Substitutions in a minibinder against RQC P-site tRNA stabilizing factor

The target was RQC P-site tRNA stabilizing factor from unclassified Nitrospirota.

Target sequence: MRLDLFLKTARLVKRRVVAQSLCEAGRVLVNGREARSSREIRTGDRIAVHYAARTVDIEVLIVPERPGRMNSPDLYRVLSETRVSGGEEPWKRSPS

Starting binder sequence: HNLIIYIRKIGEDEKMVEYVAWARFRGRNYRLYIVVPKDTSFKELMKDIIESLIDEVEEEEKQ

In silico complex, binder last:
Amino acid sequence: MRLDLFLKTARLVKRRVVAQSLCEAGRVLVNGREARSSREIRTGDRIAVHYAARTVDIEVLIVPERPGRMNSPDLYRVLSETRVSGGEEPWKRSPS
Amino acid sequence: HNLIIYIRKIGEDEKMVEYVAWARFRGRNYRLYIVVPKDTSFKELMKDIIESLIDEVEEEEKQ
């Protein structure tokens, strides 16, 4: 499965074109190296995605042949993730 | 009964914007992260958020 399709199938990005743009910008690393959107992904690969505000580092557990055949949380495990300020739900925390 | 969504921009670069969306739906709370191109319309942003929420709700139903 192509890297860009895997990112979409795993719901790490919502749109495949966004996955392609991140790869073009050098924001997606596979096993520590920048990867083209066409890179074939295999079980055991480590993928780091540098979003605009967050970085998520994962290990691939399952590579499905087609999108939607398996639940996206089952496809990978999270190794690390950047914490985002204001991470609490707004309705639990006043200012209102 | 109700659906409430709070959306906040958490970062951007020259091409992309990243949002967090907090959703409360049927008594459950969801936190959704969405990265989109800067020229993404509000309609497309909401569509992406709602689809992500539906995906999360369906994942929970399969437990």

All structures and binding outcomes were computed predictions, and none was measured.

The first step made the binder substitutions Y6M, E18Y and V35L, and predicted affinity fell sharply. Binder Glu18 had formed a salt bridge with target Arg54 and hydrogen bonds to the backbone of Ala52, Ala53 and Arg54, a network that tyrosine could hardly reproduce. Binder Tyr6 and Val35 had rested on target Pro90 and Tyr51, respectively. The variant could not be placed reliably on the target, so the cause remained uncertain.

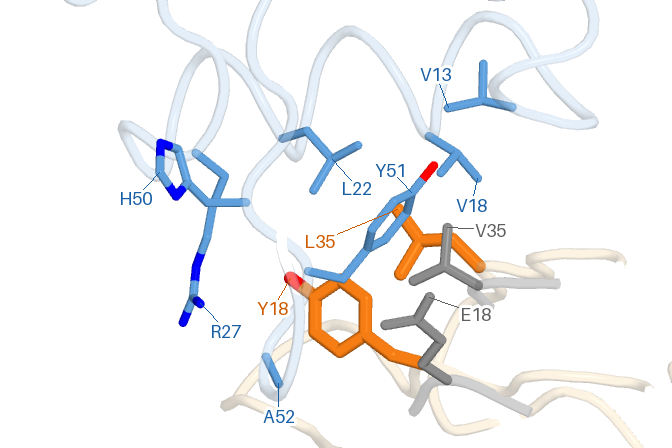
E18Y and V35L near target Val18, Leu22, Tyr51 and Ala52, with old side chains gray, new ones orange and target residues blue. Throughout, dashed lines are the polar contacts of just the one model drawn; only those that persist from model to model count as bonds in the text.

Checked in silico against the starting design, Y33F and V35Y looked like a binding upgrade, and this variant became the working design. Binder Phe33 kept the contact with target Arg54 and added Val84. Where binder Val35 had reached only target Tyr51, Tyr35 also met Val18, Leu22 and Ala52. Fuller coverage of this largely nonpolar patch probably outweighed a lost salt bridge between binder Asp55 and target Lys14.

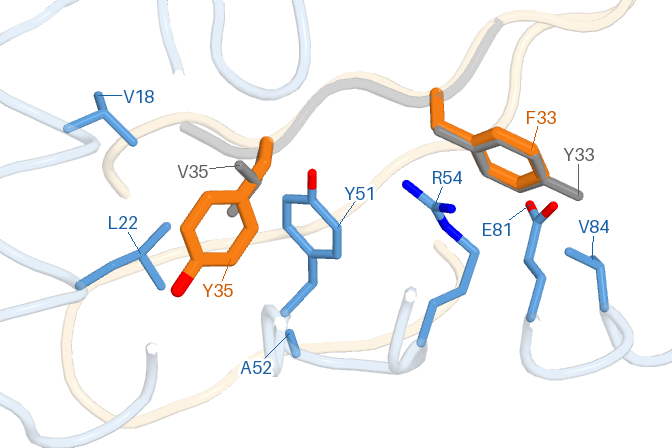
V35Y and Y33F with target Val18, Leu22, Tyr51, Ala52, Arg54 and Val84.

The pair D13S and E59K seemed not to matter for predicted binding and was not kept. Binder Asp13 had paired with target Arg27, and binder Glu59 with target Arg11. Both salt bridges disappeared, suggesting that neither was essential in this design.

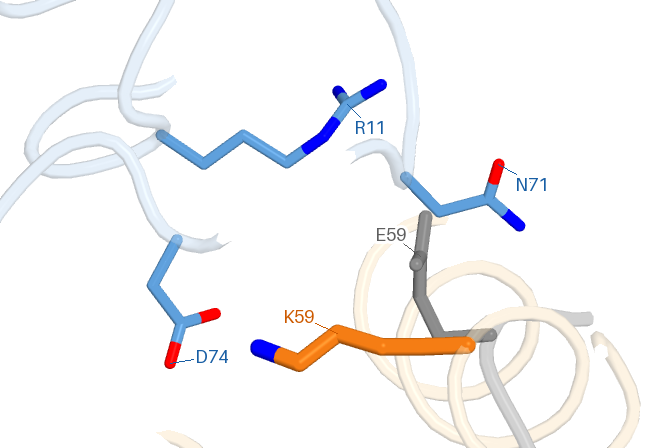
E59K with target Arg11, Asn71 and Asp74.

With Y6F, R31Q and V36K present, the binder's modelled hold loosened. Binder Phe6 retained target Pro90 but lost Trp91, while position 31 stayed marginal. Lys36 replaced a barely engaged valine and put a positive charge beside target Arg15, which lost its salt bridges to binder Glu44 and Asp48. Repulsion was a plausible cause, though it was not tested separately.

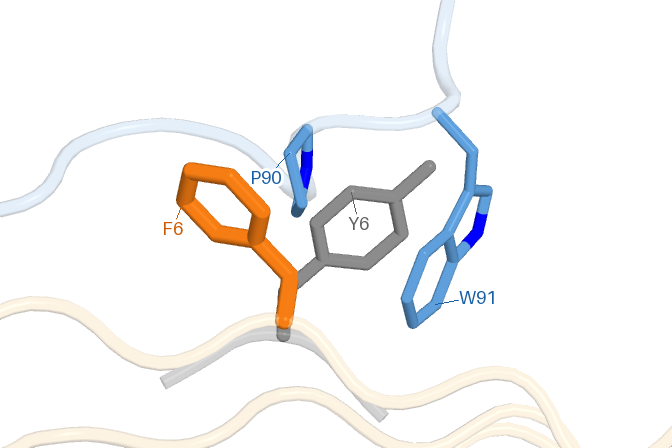
Y6F with target Pro90 and Trp91.

Swapped into the working design, D48Y and E51K impaired predicted binding. Binder Tyr48 still lay against target Lys14 but could not replace the salt bridge from Asp48 to target Arg15. Binder Glu51 had paired with target Lys14, whereas Lys51 found no lasting partner. Removing two acids probably made the helix a poorer match for this basic loop.

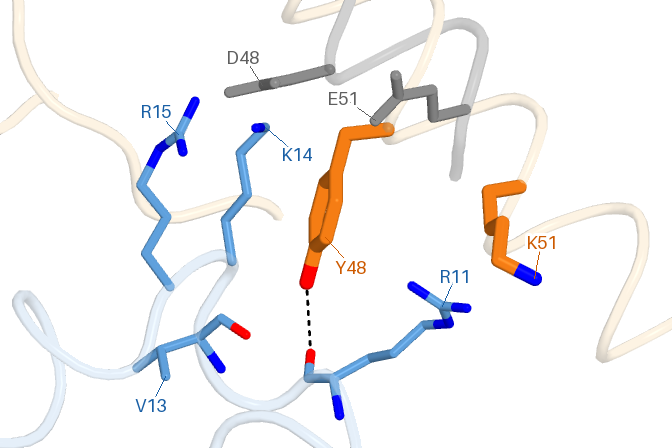
D48Y and E51K with target Arg11, Lys14 and Arg15.

Given Y6L and G11L, affinity was expected to drop steeply. Binder Tyr6 had lain against target Pro90 and Trp91, and binder Gly11 had just grazed target Ala52 and Ala53. Leucine may have replaced the ring poorly or crowded the space left by glycine, but no dependable complex emerged to distinguish these possibilities.

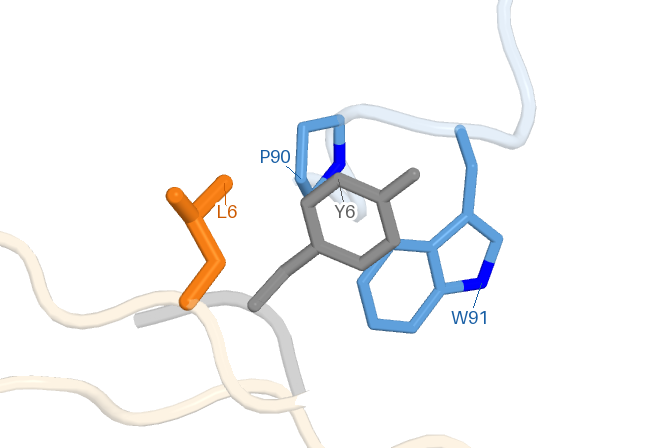
Y6L with target Pro90 and Trp91.

On computation, W22F and P37F looked like a gain in binding, and both entered the working design. Binder Phe22 kept the tryptophan's contacts with target Glu89, Pro90 and Trp91 and added Gly87 and Glu88. Binder Pro37 had lacked a consistent partner, whereas Phe37 lay on the target helix at Val17, Val18 and Ser21. Either ring could have helped by burying more surface.

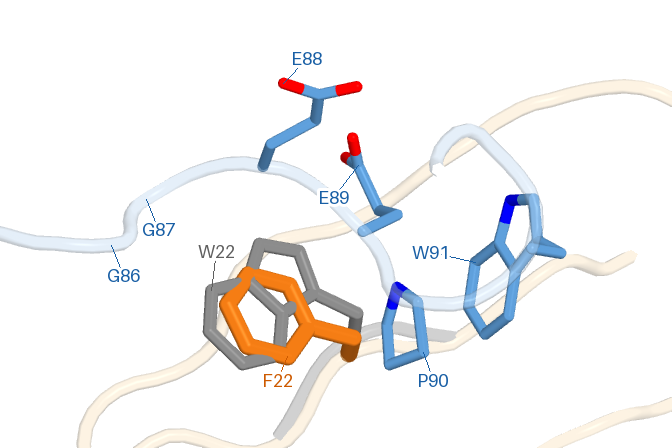
W22F with the target segment from Gly86 to Trp91.

The substitutions E18M and K62Y seemed to hurt predicted binding severely, leaving the binder's placement unresolved. Binder Lys62 had only brushed target Asn71, so the likelier cause lay at position 18. Methionine had no carboxylate to pair with target Arg54 or to accept hydrogen bonds from the adjoining backbone.

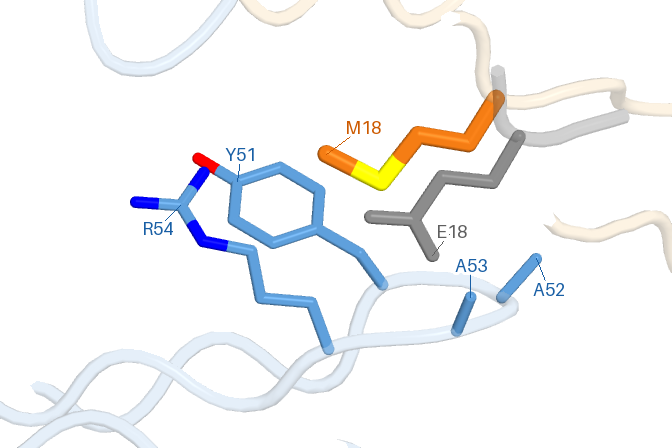
E18M with target Tyr51, Ala52, Ala53 and Arg54.

Once A23V, D48V and S52D were present, the predicted hold tightened, and all three were carried forward. Binder Ser52 had scarcely reached target Lys14, but Asp52 formed salt bridges with both Lys14 and Arg11, plus a backbone hydrogen bond to Arg11. Binder Val48 lay against target Lys14 and Arg15, while binder Glu51 took over the bridge to Arg15 from Asp48.

Binder Glu56 also gained a bridge to target Arg11, binder Asp55 lost its bridges, and position 23 stayed peripheral. The benefit plausibly came from better placement of the helix's acids, since their number was unchanged.

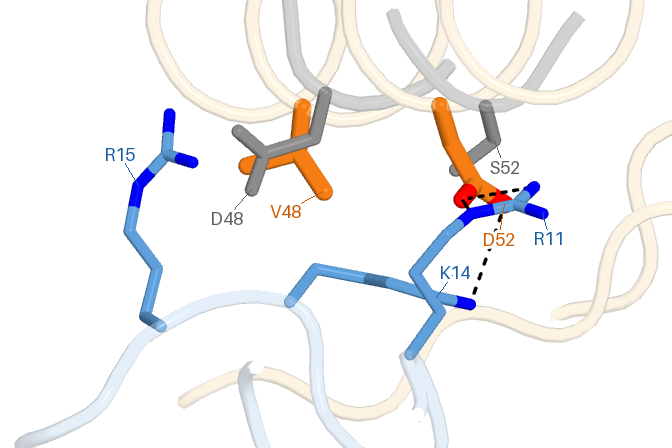
D48V and S52D with target Arg11, Lys14 and Arg15.

In the case of Y35L, V48D and E51D, affinity was predicted to decrease. Binder Leu35 kept most of the tyrosine's partners but lost target Ala52. Binder Asp48 regained its bridge to target Arg15, while the shorter Asp51 and the unchanged Glu44 lost theirs. Reduced packing and poorer charge pairing may both have contributed.

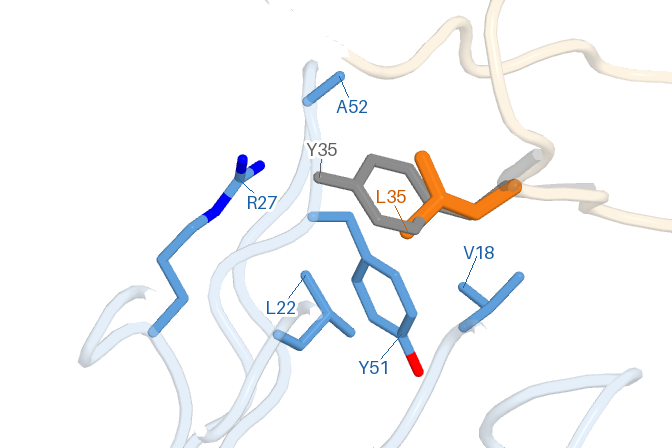
Y35L with target Val18, Leu22, Tyr51 and Ala52.

Modelled together, D13S, F33L and E44R looked like a major binding downgrade and gave no trustworthy arrangement of the complex. Ser13 had been tolerated earlier, which pointed toward the other substitutions. Leu33 removed the binder ring that had lain on target Arg54 and Val84, and Arg44 reversed a charge that had paired with target Arg15.

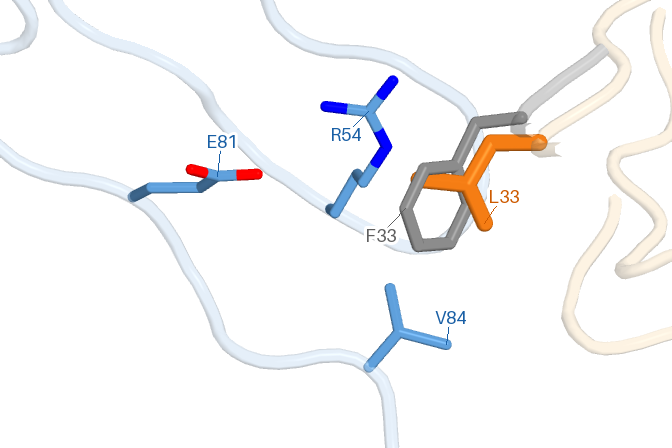
F33L with target Arg54, Glu81 and Val84.

The step combining F37Y and D55E seemed to harm predicted binding greatly. Binder Tyr37 only skimmed target Val17, Val18 and Ser21, where Phe37 had been seated, while Glu55 touched target Arg11 as Asp55 had. The added hydroxyl may have suited the valine-rich patch poorly and shifted the binder, since its Phe33 also lost a backbone hydrogen bond to target Lys14 and its Val48 lost packing against target Arg15.

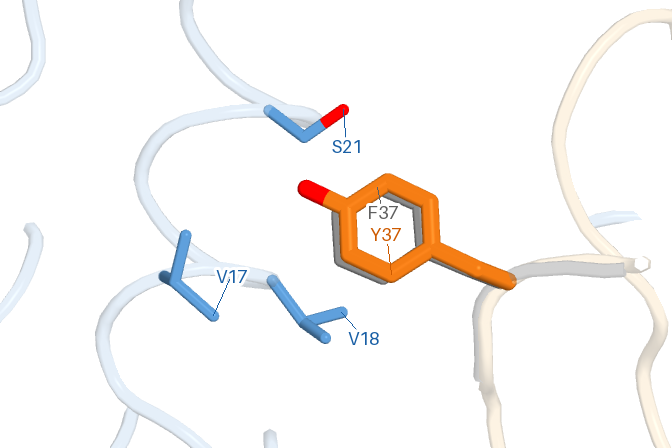
F37Y with target Val17, Val18 and Ser21.

Introduced into the working design, E18Y, R31E and V48Q strongly impaired predicted binding, and no clear binding mode remained. Besides removing binder Glu18, this step replaced Arg31, which had donated a hydrogen bond to the backbone of target Gly87, with an acid unable to do so. It also made binder position 48 polar where valine had met target Lys14 and Arg15. The effects could not be separated.

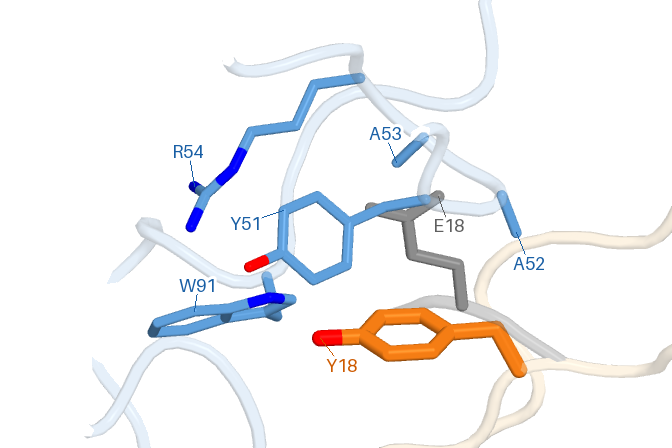
E18Y with target Tyr51, Ala52, Ala53 and Arg54.

With E18L, V48W and K62W, expected affinity fell by a wide margin, and the binder's position became uncertain. Its Lys62 had made no persistent contact. More probably, Leu18 left the target's Ala52 to Arg54 backbone without a polar partner, or the bulky Trp48 crowded target Lys14 and Arg15.

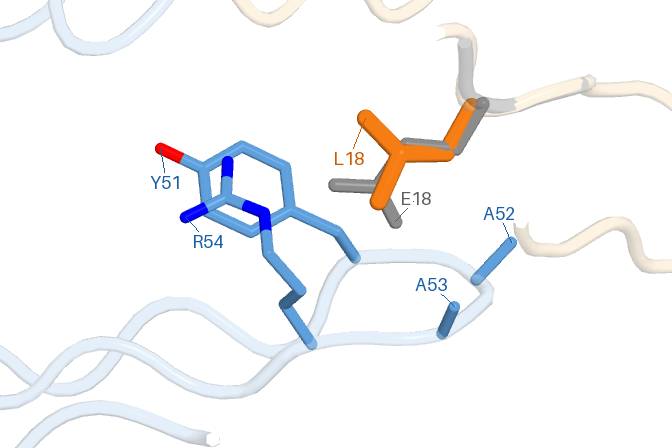
E18L, laid onto the earlier design's pose, with target Tyr51 to Arg54.

Checked by computation, E18K and R24N looked like a large loss of binding, again without a credible complex. Binder Lys18 would have faced target Arg54 with a like charge and could not accept the backbone hydrogen bonds. Shortening binder Arg24 to asparagine may also have cost its contact with target Trp91.

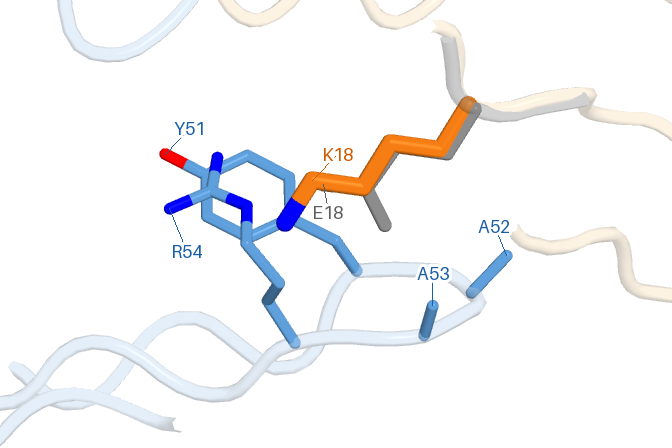
E18K, laid onto the earlier design's pose, with target Tyr51 to Arg54.

The set F33M, E44F and E59Y appeared to weaken predicted binding greatly. Binder Met33 kept target Arg54 but lost Val84 and the backbone hydrogen bond to Lys14. Binder Phe44 lay against target Arg15 without the former salt bridge. Binder Tyr59 met target Asn71 and Pro73 in place of the glutamate's bonds to Arg11 and Ser72, and binder Asp52 also lost its bonds to Arg11. The new aromatic contacts apparently did not repay these losses.

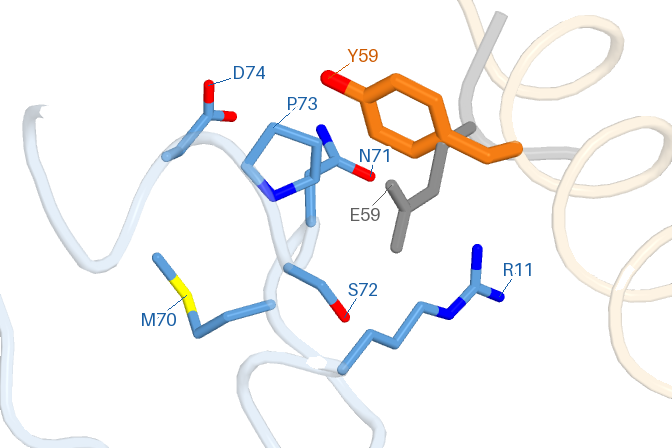
E59Y with target Arg11, Asn71, Ser72 and Pro73.

The best design overall carried W22F, A23V, Y33F, V35Y, P37F, D48V and S52D, and it was predicted to bind far better than the starting design.

Final binder sequence: HNLIIYIRKIGEDEKMVEYVAFVRFRGRNYRLFIYVFKDTSFKELMKVIIEDLIDEVEEEEKQ

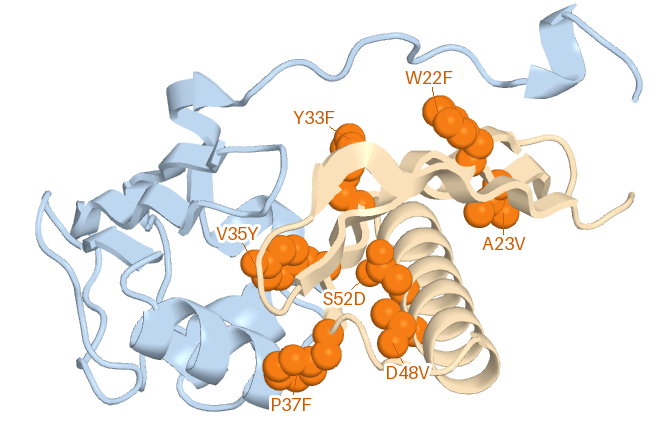
The whole final complex, with the target pale blue, the binder pale orange and side chains that differ from the start as orange spheres.

The predictions favored a glutamate at binder position 18, gripping target Arg54 and the backbone of its loop. Every variant lacking it lost a reliable complex, although each carried other substitutions too. They also favored aromatic side chains across the binder's sheet: Tyr6 and Phe22 against the target segment around Pro90, Phe33 on target Arg54 and Val84, Tyr35 on the target patch spanning Val18, Leu22 and Tyr51, and Phe37 on target Val17, Val18 and Ser21.

Along the binder's helix, the predictions favored acids at positions 44, 51 and 52 around a compact Val48, facing target Arg11, Lys14 and Arg15. The salt bridges from binder Asp13 and Glu59 seemed dispensable in an early design. Judging from combined substitutions, the things to avoid were positive charge or fewer acids beside target Lys14 and Arg15, nonaromatic replacements for the binder's rings at positions 6, 33 and 35, a hydroxyl on its ring at 37 and, above all, the loss of its Glu18.